The surface this binder covers on its target, a CinA family protein from a Lentisphaerota bacterium, is the exposed edge of a β-sheet, flanked by loops and helices. An edge strand offers free backbone groups that a partner can pair with, and the 93-residue minibinder lays its own third strand there, with its first helix alongside. Every structure and binding effect described here is a computational prediction, not a measurement.

The target sequence: MYEELLTLLQAKSYKLAAAESCTGGLVSAAITDIAGISQVYAGSITAYENSVKMNLLQVPESVLLQHGAVSEECAQAMALGAARALQSQVAVSTTGIAGPTGAVPGKPVGTVCMGYCINGKVFSETGYFAGSRSQVRAAAVEHLLKKLIVLLKEGL

The starting binder: QIKIDESKLRAFELVQKEEREEDGDTRLRLIFIAFPDATNEDIRLIKEILREITMELQKEYPNLQGVISLEYEDGQLIVILDLILRPDEDDDQ

Computed backbone of the complex, before any changes:
Amino acid sequence: MYEELLTLLQAKSYKLAAAESCTGGLVSAAITDIAGISQVYAGSITAYENSVKMNLLQVPESVLLQHGAVSEECAQAMALGAARALQSQVAVSTTGIAGPTGAVPGKPVGTVCMGYCINGKVFSETGYFAGSRSQVRAAAVEHLLKKLIVLLKEGL
Amino acid sequence: QIKIDESKLRAFELVQKEEREEDGDTRLRLIFIAFPDATNEDIRLIKEILREITMELQKEYPNLQGVISLEYEDGQLIVILDLILRPDEDDDQ
Repeated sequence: MYEELLTLLQAKSYKLAAAESCTGGLVSAAITDIAGISQVYAGSITAYENSVKMNLLQVPESVLLQHGAVSEECAQAMALGAARALQSQVAVSTTGIAGPTGAVPGKPVGTVCMGYCINGKVFSETGYFAGSRSQVRAAAVEHLLKKLIVLLKEGL
Repeated sequence: QIKIDESKLRAFELVQKEEREEDGDTRLRLIFIAFPDATNEDIRLIKEILREITMELQKEYPNLQGVISLEYEDGQLIVILDLILRPDEDDDQ
């Protein structure tokens, strides 16, 4: 499904990393389904607690206090932190509320913030994915990897 | 068909509306350009409005997914709403 990732990353001699919260390892699983991806995939960090986000991904405490873990600011910091920790040019991240509980004001169940880092340049998006916990997580993974392919095709 | 009440977006200019079918999904992309004097509060407001629109549409279309993206190009804020409506499922009967 995402076989283009290998070709795109190889063309630029890029390595890929991931930082996952609400998706729990599903991004890494989708990446590793690609035959030959070990040539470009460095690995991932599953940062479920805020302390892991701070300690392993260097997410600033101020971001977590000011915006919360489910925020574009946190997603950007997680992606940048993964790129640094795993020594990759490219990283993606997820942090969100897969449900069925955990909604807070302004962040309903299904809110997933997605981060992208390419050569130190960071991007982010907010998704509002419908369905069960597993459907929210799967939709986030699909959007994340499809968007990464688009970003890489744009020559970044 | 997915309809959005554009009157609620009068503070922003809708510059592109693209609708297509792909793999059985109906996909709608809306691109907004903020006026040059937009503030951080204006940015927060358009995100909130687009989230509320997505949530209201999800009440009618339980399989609808929405993604909000921001891009800056030559100092100009571009806000993108992508809406993906998947084929009907059992909970939509």

At the outset, binder G66 and I68 form backbone hydrogen bonds with target Y128 and T126. Between them, binder V67 rests against target E125, G127, F129 and H143. From the helix, binder R51 and Q58 hydrogen-bond to the backbone of target G106 and Y128, respectively, and binder M55 leans on target P108. Salt bridges link binder K47 to target E72 and binder R86 to target E142. Each round changes the parent sequence, meaning the best design so far, and is judged against it.

Round 1 brings M55A and G66A. Versus the parent sequence, this variant is predicted to be an equally good binder. A55 no longer reaches target P108, while A66 keeps the backbone bond to target Y128, which needs no particular side chain. Binder R51 and S69 also lose their hydrogen bonds to the target, apparently at little net cost. The parent sequence stays.

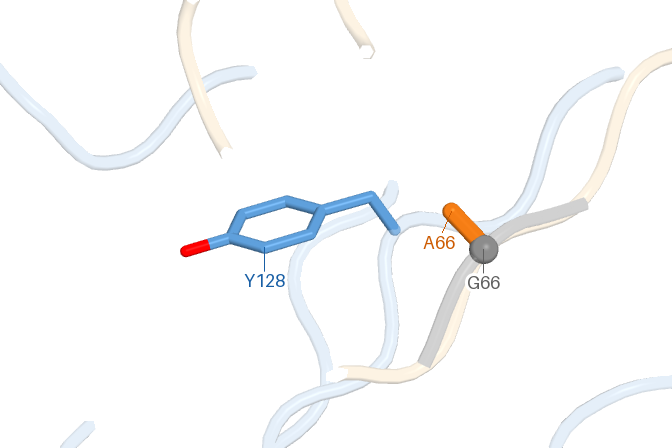
G66A beside target Y128, with the old side chain in gray, the new one in orange and target residues in blue. Throughout, dashed lines are the polar contacts of just the one model drawn; some don't hold up in repeat predictions, and the text doesn't count them.

Round 2 combines N63Y and V67N, and predicted affinity is badly compromised. Binder position 63 only grazed target A130, and the tyrosine finds no lasting contact. N67 keeps just target H143 from the valine's broad footprint, and the binder shifts. A polar amide plausibly suits this largely nonpolar spot poorly, though the changes are not tested apart. Both are dropped.

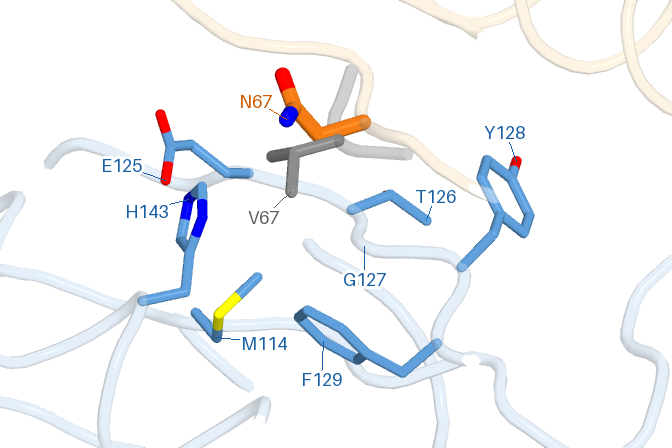
V67N among target residues including E125, G127, F129 and H143.

Round 3 models R51A, L64R, V67E and S69R, which appear to impair predicted binding severely. No reliable bound arrangement emerges, so there are no new contacts to read. The set removes the arginine that reached target G106 and puts a negative charge at binder position 67, near target E125. Either could hurt, and none of the changes is kept.

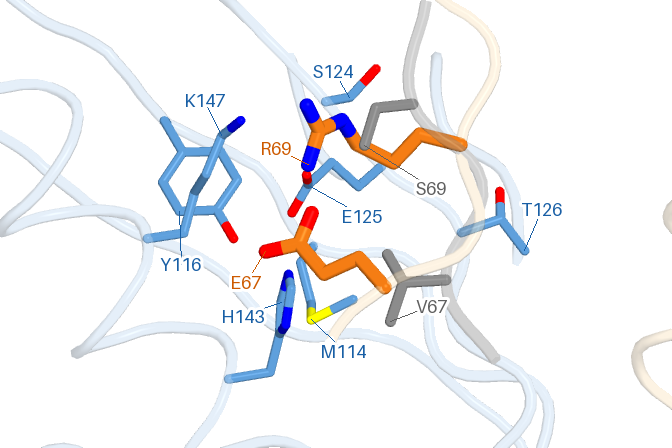
V67E and S69R laid onto the earlier design's pose, near target M114, E125, H143 and K147.

In round 4, with R27Q, R51F, L64Q and G66S, the binder is predicted to bind less tightly. Q27 removes a like-charge pairing with target K146, and S66 preserves the strand pairing. F51 lies against target G106, P108 and Y128, but its ring cannot supply arginine's hydrogen bond. Binder Q58's bond and R86's salt bridge vanish too. These polar losses may outweigh the added packing, and the parent sequence stands.

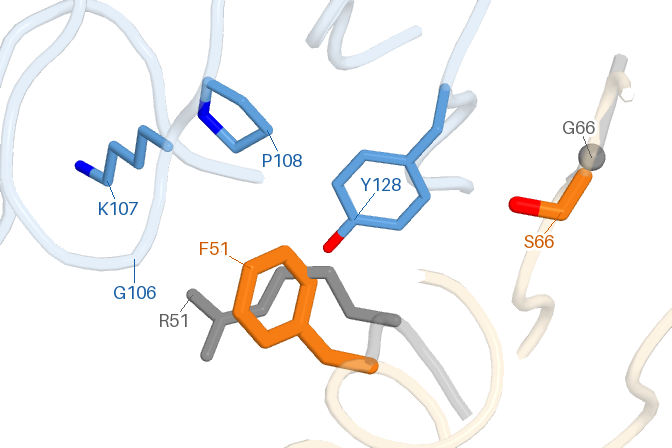
R51F and G66S with target G106, K107, P108 and Y128.

In round 5, the binder carrying I46A, L64M, I68V and R86T shows a large loss of predicted affinity. V68 holds its backbone bond to target T126 but stops touching target Y128, and T86 gives up the salt bridge to target E142. A46 and M64 contribute little contact. The binder also shifts, pulling its R51 off target G106. No single change can be blamed, and all are set aside.

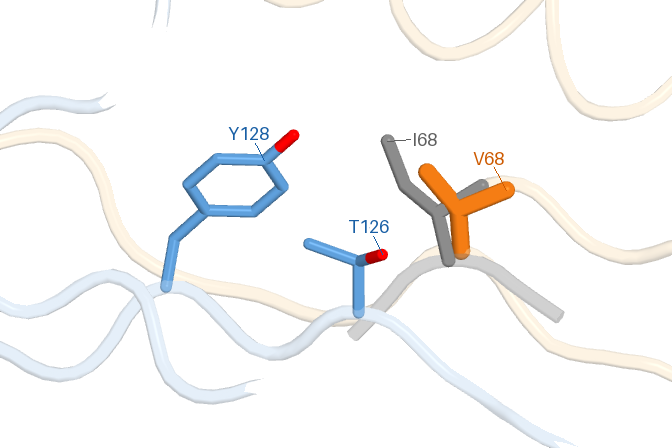
I68V next to target T126 and Y128.

The round 6 variant, with P62D, L64V, I68L and L70I, is expected to bind about as well as the parent sequence. Binder positions 62, 64 and 70 are marginal to the interface before and after. L68 loses side-chain contact with target Y128 but retains the bond to target T126, suggesting that the backbone matters more here. Binder K47's salt bridge also goes without evident penalty. Nothing carries forward.

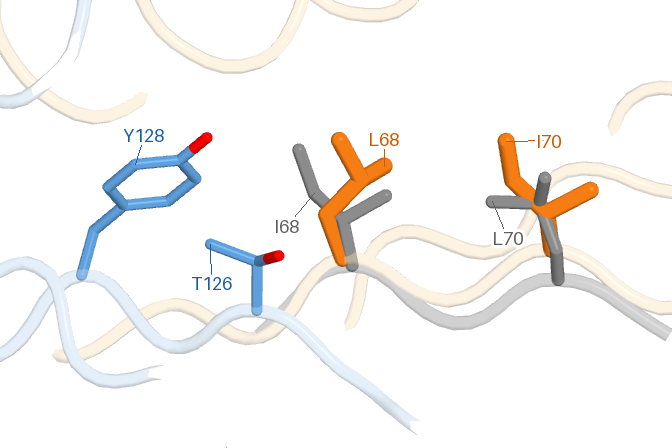
I68L and L70I with target T126 and Y128.

For R51H, Q65V, S69F and R86V in round 7, predicted affinity falls sharply, and the binder cannot be placed with confidence. The original residues met target G106, F129, E125 and E142, respectively. Replacing so many polar contact residues with shorter or greasier ones may be too much at once, but the cause cannot be narrowed down. The variant is discarded.

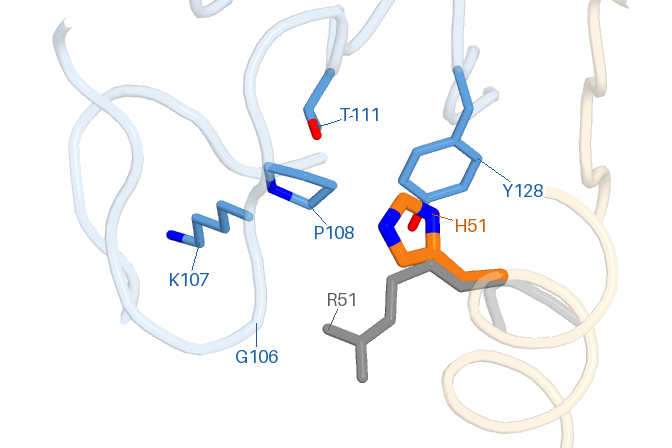
R51H laid onto the earlier design's pose, near target G106, P108 and Y128.

Round 8 models L28I and Q58R, and the pair appears to enhance computed binding. Binder position 28 has no regular contact with the target in either form. R58 keeps glutamine's hydrogen bond to the backbone of target Y128, and its longer side chain also lies against target A130. That extra reach is the likelier explanation, although it is not isolated. This variant becomes the parent sequence.

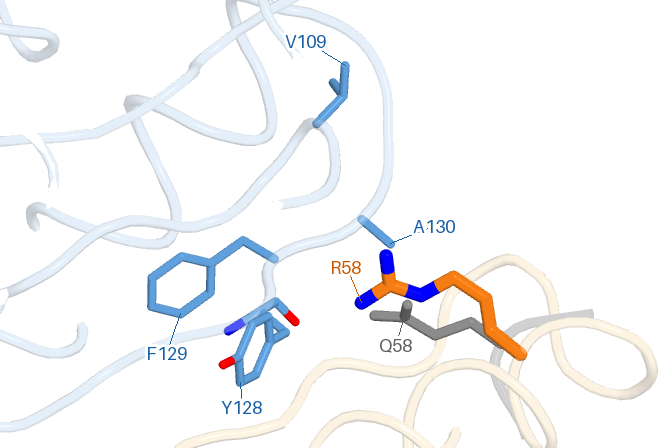
Q58R with target V109, Y128, F129 and A130.

With R20K and I68V in round 9, the binder is predicted to bind just as tightly. Binder position 20 is off the interface. V68 again trades away contact with target Y128 while keeping the backbone bond to target T126, so valine seems an adequate strand residue here. The parent sequence is retained.

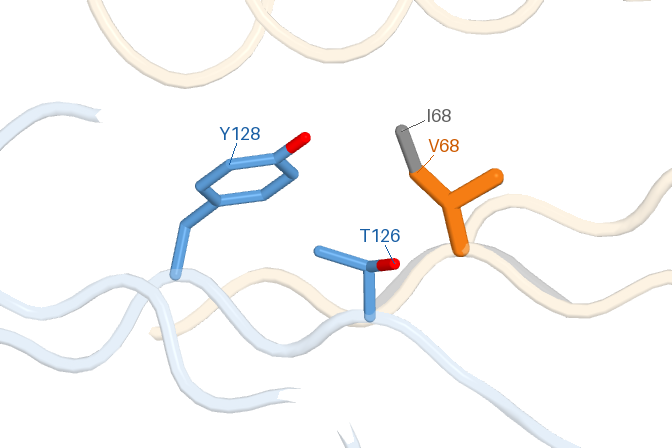
I68V alongside target T126 and Y128.

In round 10, the binder carrying R58N and I68V shows a loss of predicted affinity. N58 no longer bonds to the backbone of target Y128 and only brushes target A130, while V68 behaves as before. Since I68V looked harmless in round 9, the likely cause is that asparagine is too short to span the gap. Neither change is adopted.

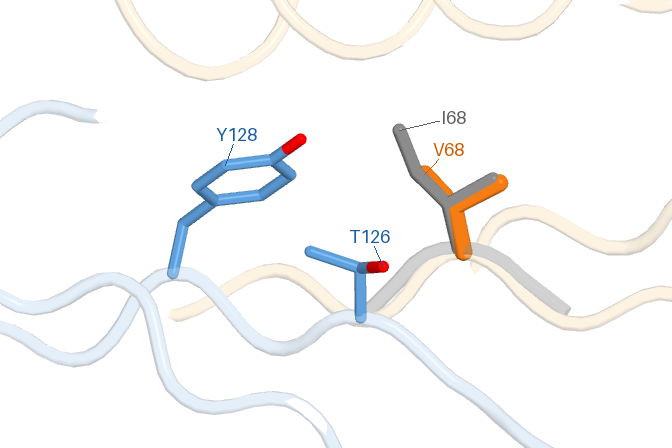
Target T126 and Y128 around the I68V change.

Round 11 introduces I46A, L64M, I68V and P87L, giving what is predicted to be a stronger binder. The contacts do not explain it: A46 and L87 make no persistent target contact, M64 skims target Y128 and A130 as leucine did, and V68 keeps its backbone bond. Three of these changes also appeared in round 5, which points to R86T as the trouble there, though P87L and the newer parent sequence blur that comparison. All four carry forward.

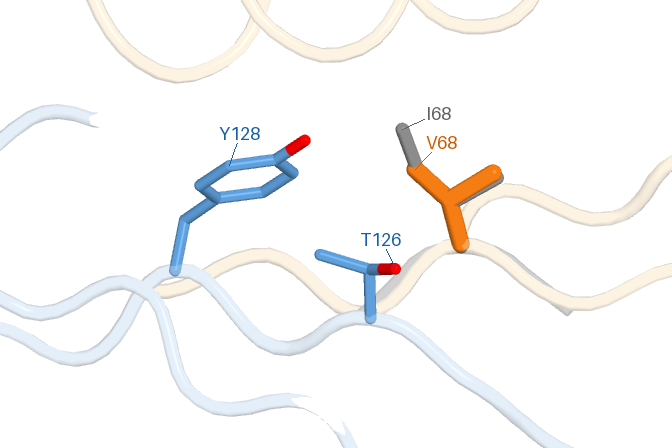
I68V shown against target T126 and Y128.

Round 12 pairs Y72I with Q76K, and predicted affinity is essentially unaltered. Neither binder position engages the target before or after, which fits the result. The parent sequence stays as it is.

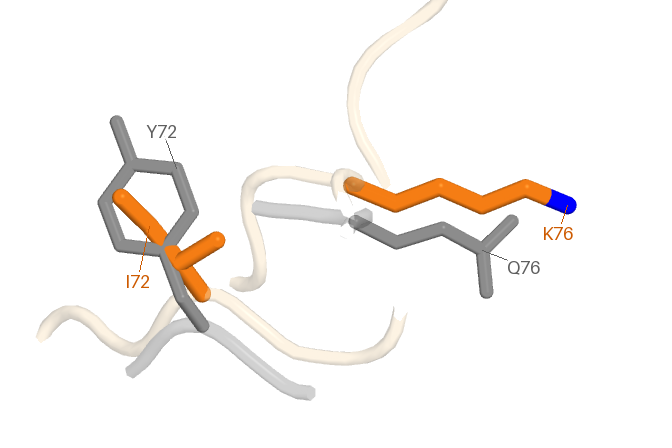
Y72I and Q76K, with no target residue close enough to draw.

Round 13 models R58Y and D90E, which appear to weaken predicted binding greatly. Binder position 90 remains out of contact. Y58 abandons target Y128 and A130, instead leaning on target P108 and bonding to the backbone of target V109. Binder R51 also loses its packing against target G106. The rigid ring seems unable to follow arginine's path, and its new contacts apparently do not compensate. The pair is rejected.

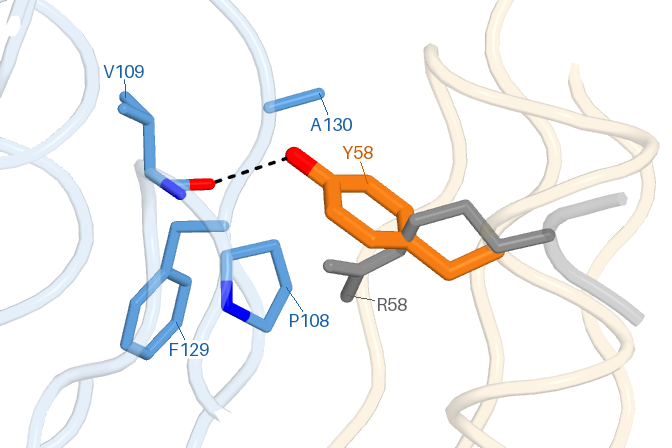
R58Y with target P108, V109, F129 and A130, the old binder laid onto the new pose.

With T54I and M55D in round 14, the binder is expected to hold the target less tightly. I54 turns a glancing contact with target Y128 into a firmer one, but D55 loses methionine's contacts with target P108 and Y128, and binder R51's hydrogen bond disappears. Alanine at 55 was tolerated in round 1, so the problem may be a charge beside those rings, or the bulkier I54. Both changes are left behind.

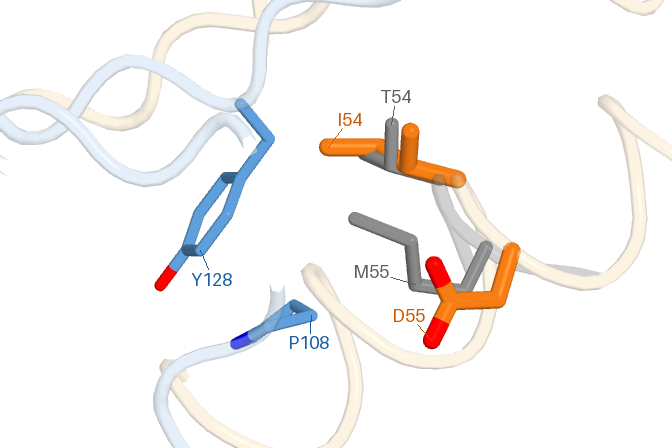
M55D and T54I beside target P108 and Y128.

In round 15, the binder carrying D37G and L45R shows no real change in predicted affinity. These binder positions, in a loop and the first helix, stay clear of the target, so their altered charges have no direct partner there. The parent sequence holds.

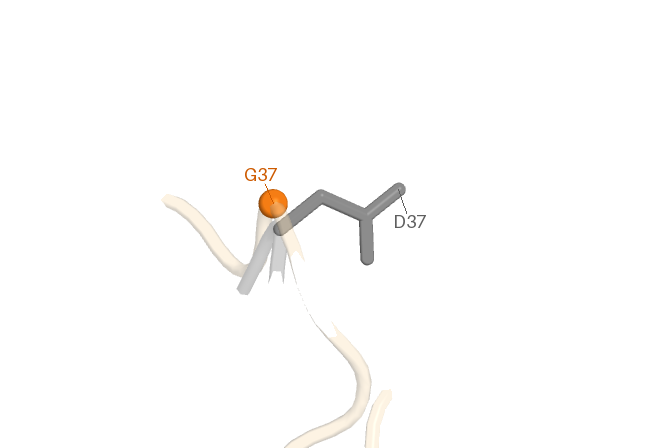
D37G, with no target residue near enough to show.

The round 16 variant, with T26R and E73I, is predicted to be about as good a binder as the parent sequence. Both positions lie on binder strands and neither settles against the target, whichever residue it holds. These changes are not kept.

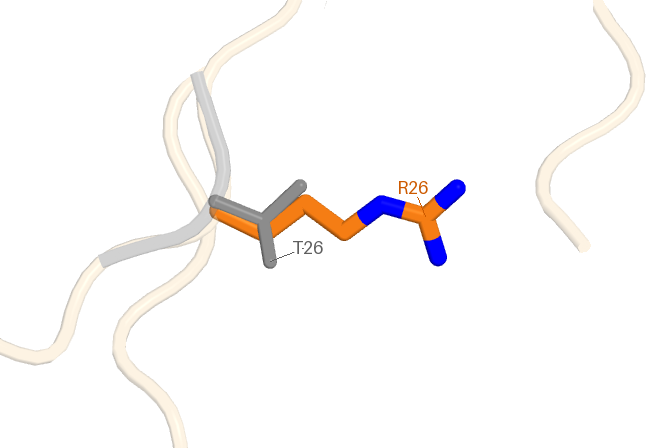
T26R, with no target residue within drawing range.

Round 17 combines R51T, M55I, N63Y and M64F, and predicted affinity drops steeply. T51 hydrogen-bonds to target Y128 but no longer reaches target G106 or P108, and I55 keeps only target P108. Y63 makes just light contact, while F64 gains a backbone bond to target A130. Meanwhile, binder R58 leaves target Y128 and A130 for target V109, much as Y58 did. Displacing both arginine contacts plausibly outweighs the new bonds, and the variant is dropped.

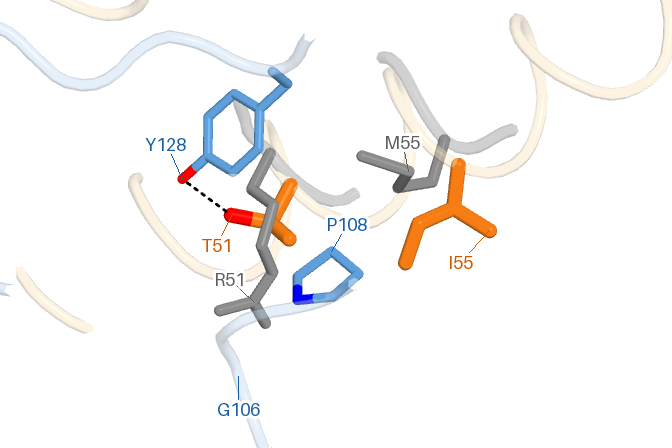
R51T and M55I with target G106, P108 and Y128.

The best design overall is the one from round 11, carrying L28I, I46A, Q58R, L64M, I68V and P87L. It is predicted to bind better than the start, with a confidently modelled interface.

Its sequence: QIKIDESKLRAFELVQKEEREEDGDTRIRLIFIAFPDATNEDIRLAKEILREITMELRKEYPNMQGVVSLEYEDGQLIVILDLILRLDEDDDQ

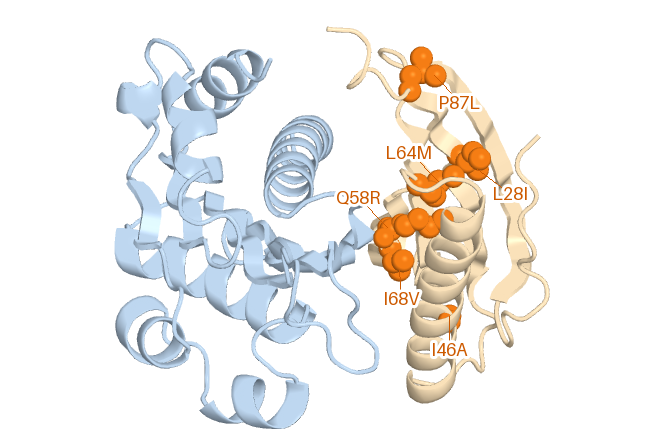
The final complex, with the target in pale blue, the binder in pale orange and side chains that differ from the start as orange spheres.

For this target, the predictions favor a binder strand that pairs with the backbone of target T126 and Y128. Binder position 66 accepts glycine or alanine, and 68 accepts isoleucine, leucine or valine. Position 67 seems to want a nonpolar side chain such as valine against target G127, F129 and H143, since the variants with asparagine or glutamate there fared very poorly.

On the helix, the predictions favor long, flexible hydrogen-bond donors. Binder R58 reaches target Y128 and A130, where asparagine and tyrosine both seem to fall short. Binder R51 spans target G106, P108 and Y128, and every variant replacing it lost predicted affinity, though always alongside other changes. Binder position 55 appears best kept nonpolar, beside target P108.

Around the rim, the final design has salt bridges from binder K47 to target E72 and from binder E71 to target K147. Binder R86 is prudent to keep, although its bridge to target E142 is not a steady feature of the final model. Above all, the predictions argue against putting polar groups into the nonpolar contacts or displacing the helix arginines, even in exchange for new contacts nearby.